Mutating a minibinder against a Lachnospiraceae nucleotidyltransferase domain-containing protein

Target sequence, possibly one domain of the protein: MTSDEYFDAVKALLKQYDVKRAVLFGSRAKGTATPHSDFDIAVSGVEDIDGLRDAIYDIPSLFSTDIVDLDRPLSQNLREDIEQYGIQI

Starting binder, 74 residues: SILSLEEIADIMEEKGVEMMRRGEVSPENIARLYREFLELVRYAPEEDKEILRELIKKAIMKLYMYMLRRAARR

The predicted pose of the binder on its target:
């Protein structure tokens, strides 16, 4: 599947798990991604974050997504990256 | 001939997705895909070969984790 098709599948799962806030960050938000760079997504208000991670991992694709929990403490560098380059999704 | 990094990545994705959708992700089949992916390095421009090797490692790791997660769910 294309990266756009994969991302659409991830967004569908975010909706299924009733994620309250989702922010794309990292290389894809900065415009520095290579063709198979990971997706980095920060989420908040999700009750079953481990279930969300499992469901995303089960998407039949070689693309991967790292899920960061905004409801937990973040390093200063990560907080600043999300704040400066993050894209609400 | 020479293939771009994007073209090689697309070939890898297609082969990986096909294996996953057919339910054929096994240690033997992962090892076969690893060898096939390594052959693609020969067609990459020299400046892309190291990036491609890293992409291959990620792809193989994803296939192993996919296999293990599905096995744990039975």
């Amino acid at each position: 599947m294309t990266s756009d098709e994969y991302f659409d599948a991830v967004k569908a799962l975010l909706k299924q798990y009733d994620v309250k806030r989702a922010v794309l960050f990292g290389s894809r938000a900065k415009g520095t991604a290579t063709p198979h760079s990971d997706f980095d997504i920060a989420v908040s208000g999700v009750e079953d974050i481990d279930g969300l991670r499992d469901a995303i991992y089960d998407i039949p694709s070689l693309f991967s997504t790292d899920i960061v929990d905004l409801d937990r403490p973040l390093s200063q560098n990560l907080r600043e990256d999300i704040e400066q380059y993050g894209i609400q999704i | 001939s020479i293939l771009s990094l994007e073209e090689i990545a697309d070939i890898m994705e297609e082969k990986g997705v096909e294996m996953m959708r057919r339910g054929e992700v096994s240690p033997e089949n992962i090892a076969r895909l690893y060898r096939e992916f390594l052959e693609l390095v020969r067609y990459a421009p020299e400046e892309d070969k190291e990036i491609l090797r890293e992409l291959i490692k990620k792809a193989i790791m994803k296939l192993y984790m996919y296999m293990l997660r599905r096995a744990a769910r039975r």

The site consists mostly of target loops, including Met1, Pro35, His36, Asp38 and the stretch from Pro60 to Phe63, beside a helix carrying Asp54, Tyr57 and Asp58. The binder meets it with helices 1 and 3. Every effect on binding described here is predicted by computation, as is every structure, and none is measured. All mutations are in the binder, and each variant is built on and compared with the running best, initially the starting design.

1. What does p.Met65Gly do in helix 3? Predicted affinity is about the same, so the starting design stays. Methionine rests against target Tyr57, whereas glycine only grazes it, suggesting that this packing brings little net benefit.

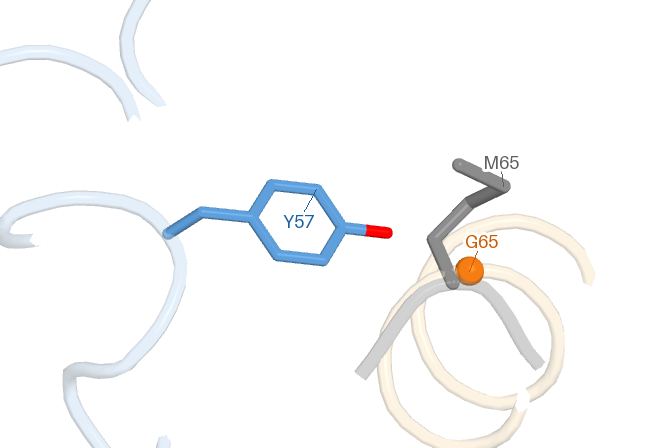
Close-up of p.Met65Gly with target Tyr57, showing the old side chain in gray, the new residue in orange and the target in blue. Each close-up shows one of several predicted models, with close polar atoms joined by dashes; the discussion ignores those that don't recur across predictions.

2. Does reversing a charge in helix 2 with p.Arg42Glu matter? It leaves predicted affinity essentially unchanged and is not kept. Neither side chain makes a lasting contact with the target.

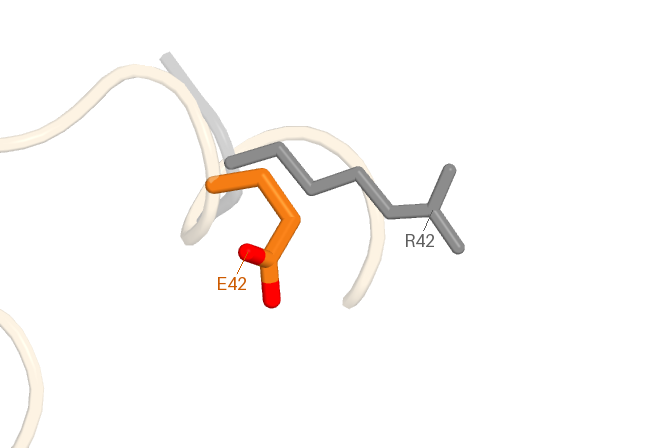
Close-up of p.Arg42Glu, with no target residue near enough to draw.

3. What happens when p.Lys57Glu, p.Met65Gly and p.Met67Arg come together in helix 3? Predicted affinity hardly moves, and the running best stands. Binder positions 57 and 67 stay off the interface, while Gly65 again gives up most of the contact with target Tyr57.

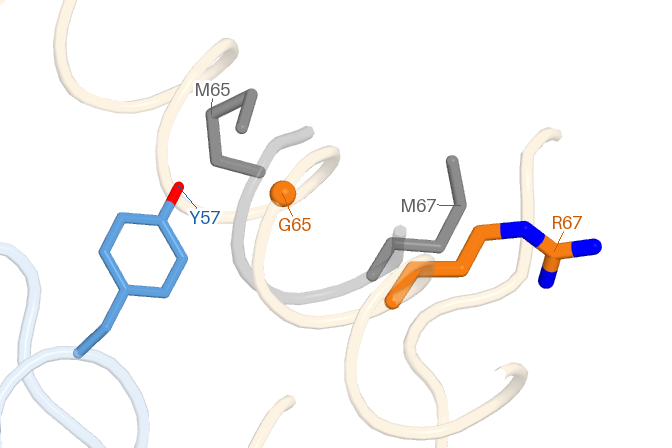
The p.Met65Gly and p.Met67Arg mutations with target Tyr57.

4. How does the binder respond to p.Ala9Gly, p.Met61Gln and p.Lys62Glu? Predicted affinity is far lower, and the variant is dropped. In helix 3, binder Lys62 lies against target Tyr57 and Leu62 and hydrogen-bonds to the backbone of Ser61 and Phe63. Glutamate, which cannot donate to backbone carbonyls, retains only the Leu62 packing. That is a plausible cause, though not an isolated one: Gly9 loosens contact with target His36, and Gln61 loses a faint touch on target Tyr57. Binder Ala59 and Tyr66 also lose their packing, and new polar contacts from binder Lys58 and Arg69 do not compensate.

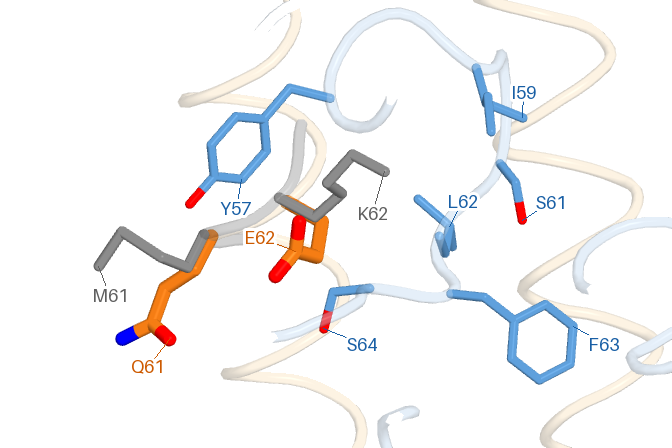
The p.Lys62Glu and p.Met61Gln mutations with target Tyr57, Ile59 and Ser61 to Ser64.

5. What follows from p.Met61Leu, p.Leu63Lys and p.Arg73Gly in helix 3? This variant has much lower predicted affinity and is discarded. It cannot be placed reliably on the target, so its contacts are unknown. In the running best, binder Leu63 sits against target Leu62, and binder Arg73 forms a salt bridge with target Asp58. A charge at the hydrophobic contact could be costly, as could glycine in the helix, but the effects cannot be separated.

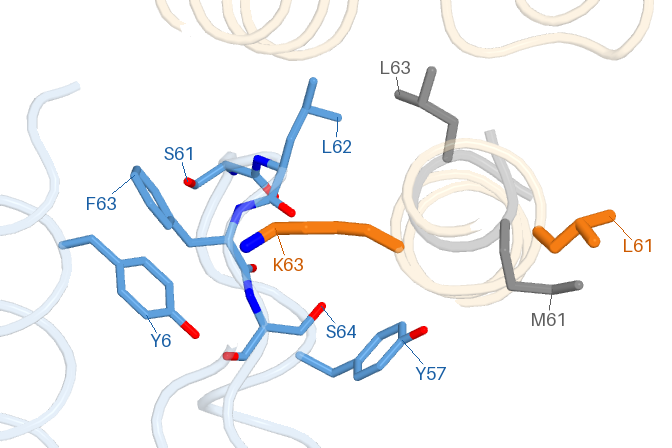
The p.Leu63Lys and p.Met61Leu mutations, overlaid on the earlier design's pose, with target Tyr6, Tyr57 and Ser61 to Ser64.

6. What is the effect of p.Val17Ser, p.Glu50Pro and p.Arg70Gln? Predicted affinity is higher, and all three enter the new running best. In helix 1, Val17 only brushes target Met1, Pro60 and Ser61, whereas serine hydrogen-bonds to the Pro60 backbone. In helix 3, position 50 stays off the interface and Gln70 lightly touches target Asp58. Binder Asp10 also gains a hydrogen bond to target His36, and binder Arg69 a salt bridge with target Asp58. A small hydroxyl side chain suits an exposed loop backbone, but no single mutation can take the credit.

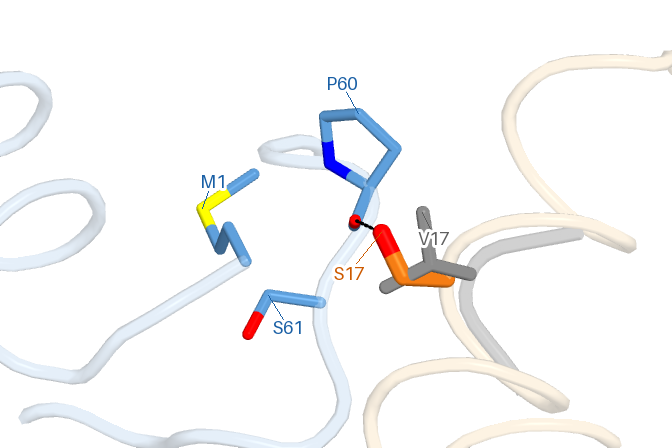
The p.Val17Ser mutation with target Met1, Pro60 and Ser61.

7. What does p.Met65Gly do in this background? It gives higher predicted affinity and is carried forward. Packing on target Tyr57 fades as before, while binder Lys62 trades its backbone hydrogen bond with target Phe63 for one with Tyr57. Binder Met20 gains packing on target Leu62, and binder Arg69 loses a bond to the backbone of target Asp54. Since this mutation makes no clear difference in variants 1 and 3, removing the bulk may help the interface settle only alongside the changes of variant 6.

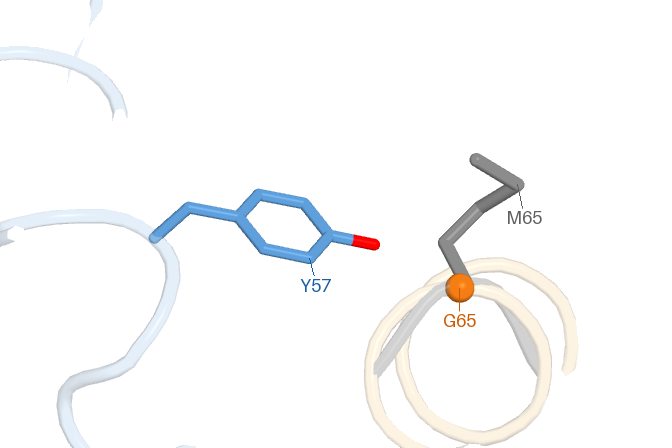
The p.Met65Gly mutation beside target Tyr57.

8. Does shortening an acidic side chain in helix 1 with p.Glu13Asp matter? Predicted affinity is far lower, so Glu13 stays. Both residues hydrogen-bond to target Ser61 and the backbone of Met1 and Leu62, and both lie against Phe63, but aspartate no longer packs against Met1 or Ser61. The contacts that binder Met20 and Lys62 gain in variant 7 disappear, although others form, including binder Phe37 against target Leu62. The shorter side chain probably reaches its partners only by shifting the surrounding interface.

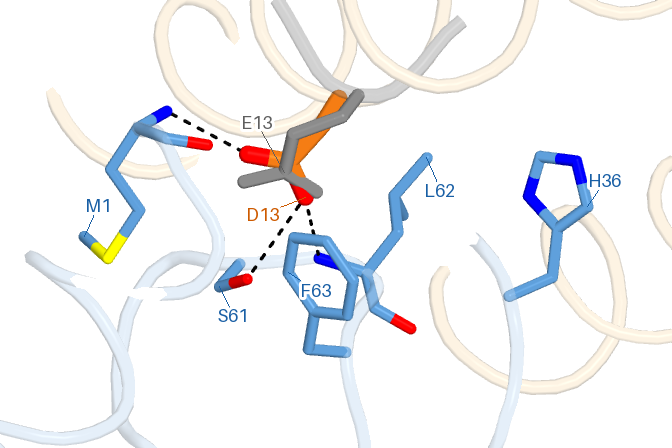
The p.Glu13Asp mutation among target Met1, His36, Ser61, Leu62 and Phe63.

9. How do p.Leu5Ala, p.Asp10Asn and p.Ser17Gly in helix 1 fare? There is no clear change in predicted affinity, and none is kept. Position 5 has no stable target contact either way. Asn10 loses the hydrogen bond to target His36, and Gly17 the one to target Pro60. These bonds therefore seem dispensable here, which cautions against crediting them for variant 6.

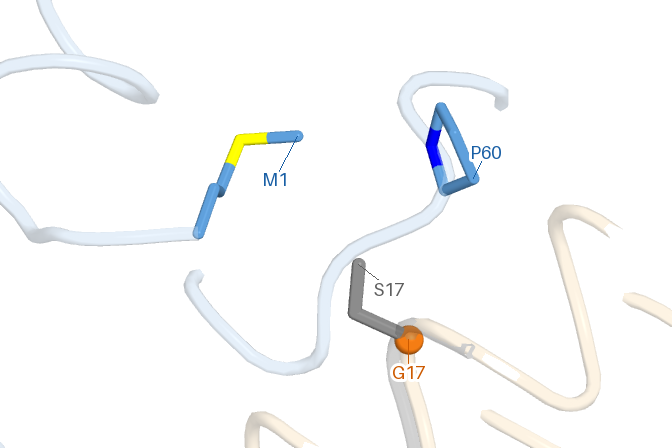
The p.Ser17Gly mutation with target Met1 and Pro60.

10. What comes of p.Arg21Glu in helix 1? Predicted affinity stays level, and Arg21 remains. Either side chain leans on target Pro60, so this contact probably depends on the carbon stem more than the charge.

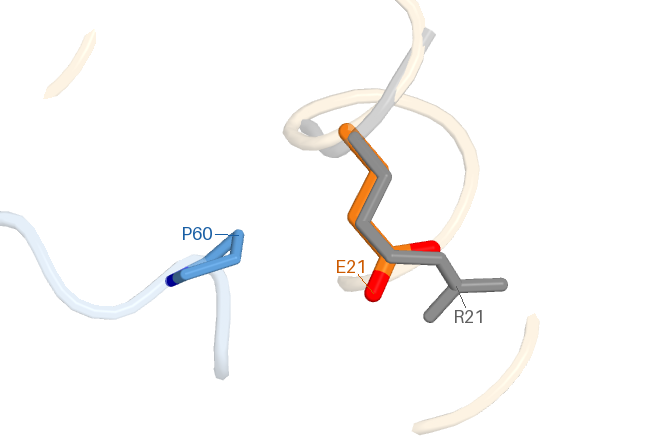
The p.Arg21Glu mutation beside target Pro60.

11. Does p.Lys15Gln in helix 1 make a difference? The variant roughly matches the running best in predicted affinity and is set aside. Neither lysine nor glutamine steadily engages the target.

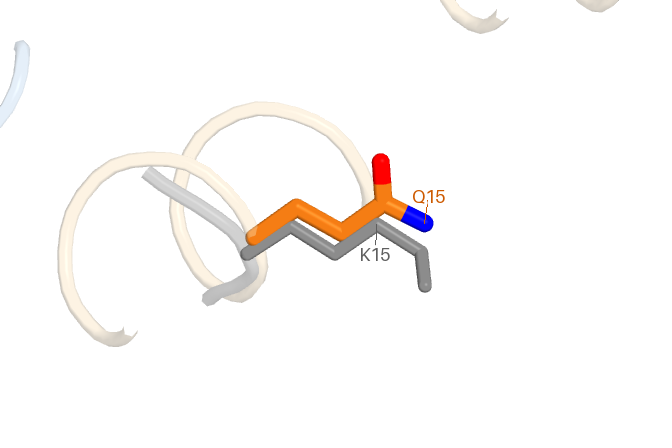
Close-up of p.Lys15Gln, with no target residue within drawing range.

12. What about p.Arg73Lys at the end of helix 3? Predicted affinity is similar, so arginine stays. Lysine preserves the positive charge and the salt bridge with target Asp58, while the packing against that residue is lost at no evident cost.

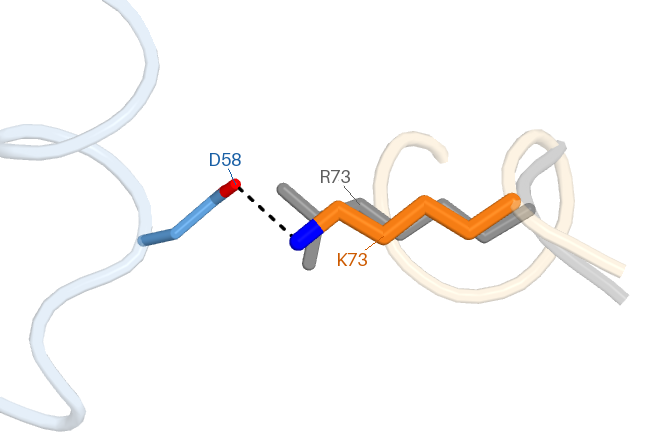
The p.Arg73Lys mutation beside target Asp58.

13. What do the larger side chains of p.Ala9Leu, p.Glu13Arg and p.Ala59Leu bring? The result is lower predicted affinity, and the running best holds. Binder Leu9 extends its packing from target His36 to Pro35, and binder Leu59 still meets target Leu62. Arg13 bonds to the backbone of target Pro35 but gives up glutamate's hydrogen bonds to Met1, Ser61 and Leu62. Binder Lys62 also loses its bond to target Tyr57. Losing the glutamate network may outweigh new contacts from binder Glu14, Ile51 and Leu55, though the added leucines could contribute too.

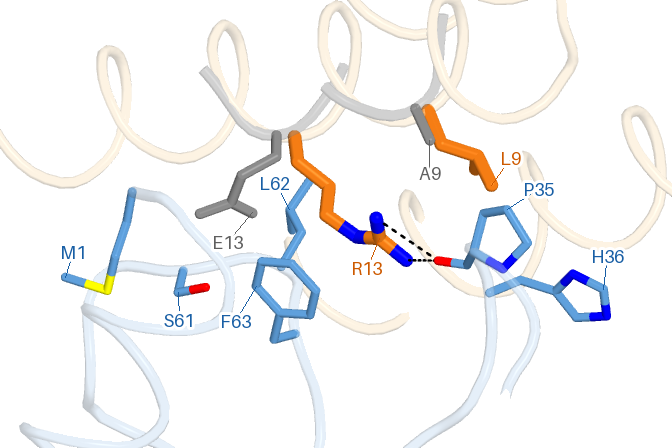
The p.Glu13Arg and p.Ala9Leu mutations with target Met1, Pro35, His36 and Ser61 to Phe63.

14. How does p.Leu5Met, early in helix 1, compare? Predicted affinity is practically unchanged, and leucine is retained. One hydrophobic residue replaces another, neither in sustained contact with the target.

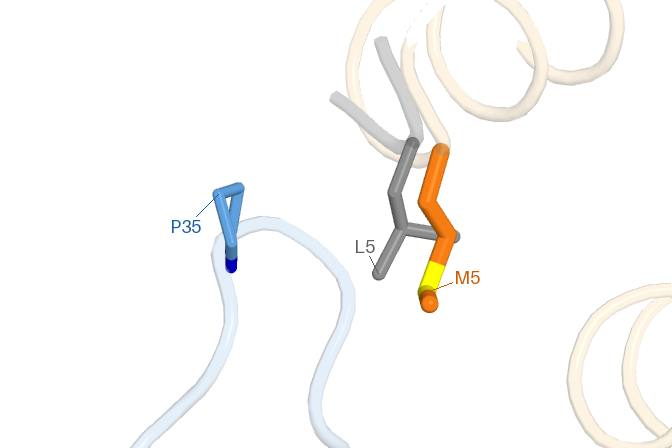
The p.Leu5Met mutation with target Pro35.

15. What does p.Arg73His do in helix 3? It has little effect on predicted affinity and is not adopted. The shorter, mostly neutral histidine only skims target Asp58, losing the salt bridge. That bridge appears optional, perhaps because binder Arg69 also pairs with this aspartate.

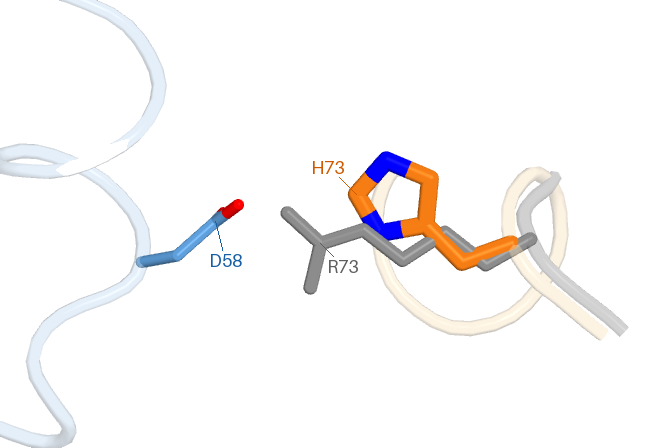
The p.Arg73His mutation beside target Asp58.

16. Does adding a charge to helix 1 with p.Met12Glu matter? Predicted affinity remains comparable, and Met12 stays. Both side chains make only glancing contact with target Leu62, probably too little for the charge to count.

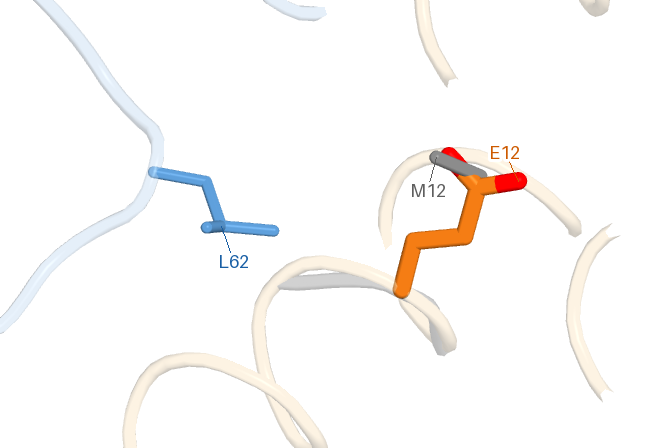
The p.Met12Glu mutation near target Leu62.

17. What happens with p.Arg74Gln in the binder's tail? Predicted affinity holds steady, and the mutation is not kept. Neither residue has a persistent target partner. Binder Leu55 gains packing on target His36, a distant change that the contacts do not explain.

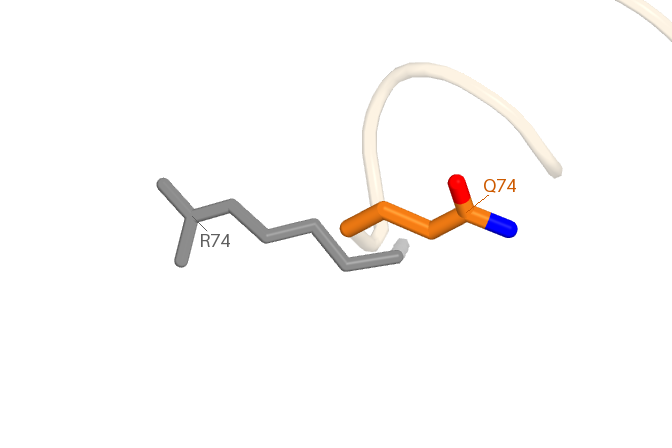
Close-up of p.Arg74Gln, with no target residue close enough to show.

The overall best is variant 7, which carries p.Val17Ser, p.Glu50Pro, p.Met65Gly and p.Arg70Gln. Its predicted affinity is higher than the starting design's, and its interface is modelled with confidence.

Final binder: SILSLEEIADIMEEKGSEMMRRGEVSPENIARLYREFLELVRYAPEEDKPILRELIKKAIMKLYGYMLRQAARR

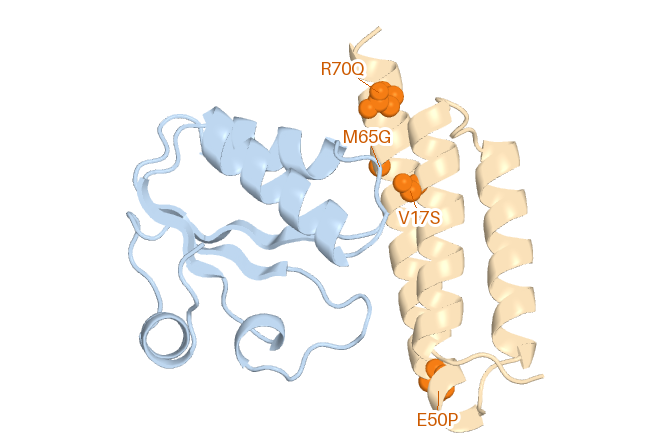
The whole final complex, with the target pale blue, the binder pale orange and side chains that differ from the start as orange spheres.

The predictions favor a binder that satisfies the exposed backbone around target Leu62 while covering its hydrophobic side chain. The clearest requirement is glutamate at binder position 13, where even aspartate is much poorer. Binder Lys62 supplies a long hydrogen-bond donor, and binder Met20, Ala59 and Leu63 supply nonpolar packing, though the evidence for Lys62 and Leu63 comes from combined mutations. On the flanks, binder Lys58 pairs with target Asp38, and binder Arg69 with target Asp54 and Asp58, suggesting positive charges at these untested positions.

Glycine at binder position 65 is favored only in the background containing Ser17, Pro50 and Gln70. Binder positions 5, 12, 15, 21, 42, 73 and 74 tolerate the substitutions tried singly. The predictions argue against shortening binder Glu13 and, less certainly, against reversing the charge at 13 or 62 or placing a charge at 63.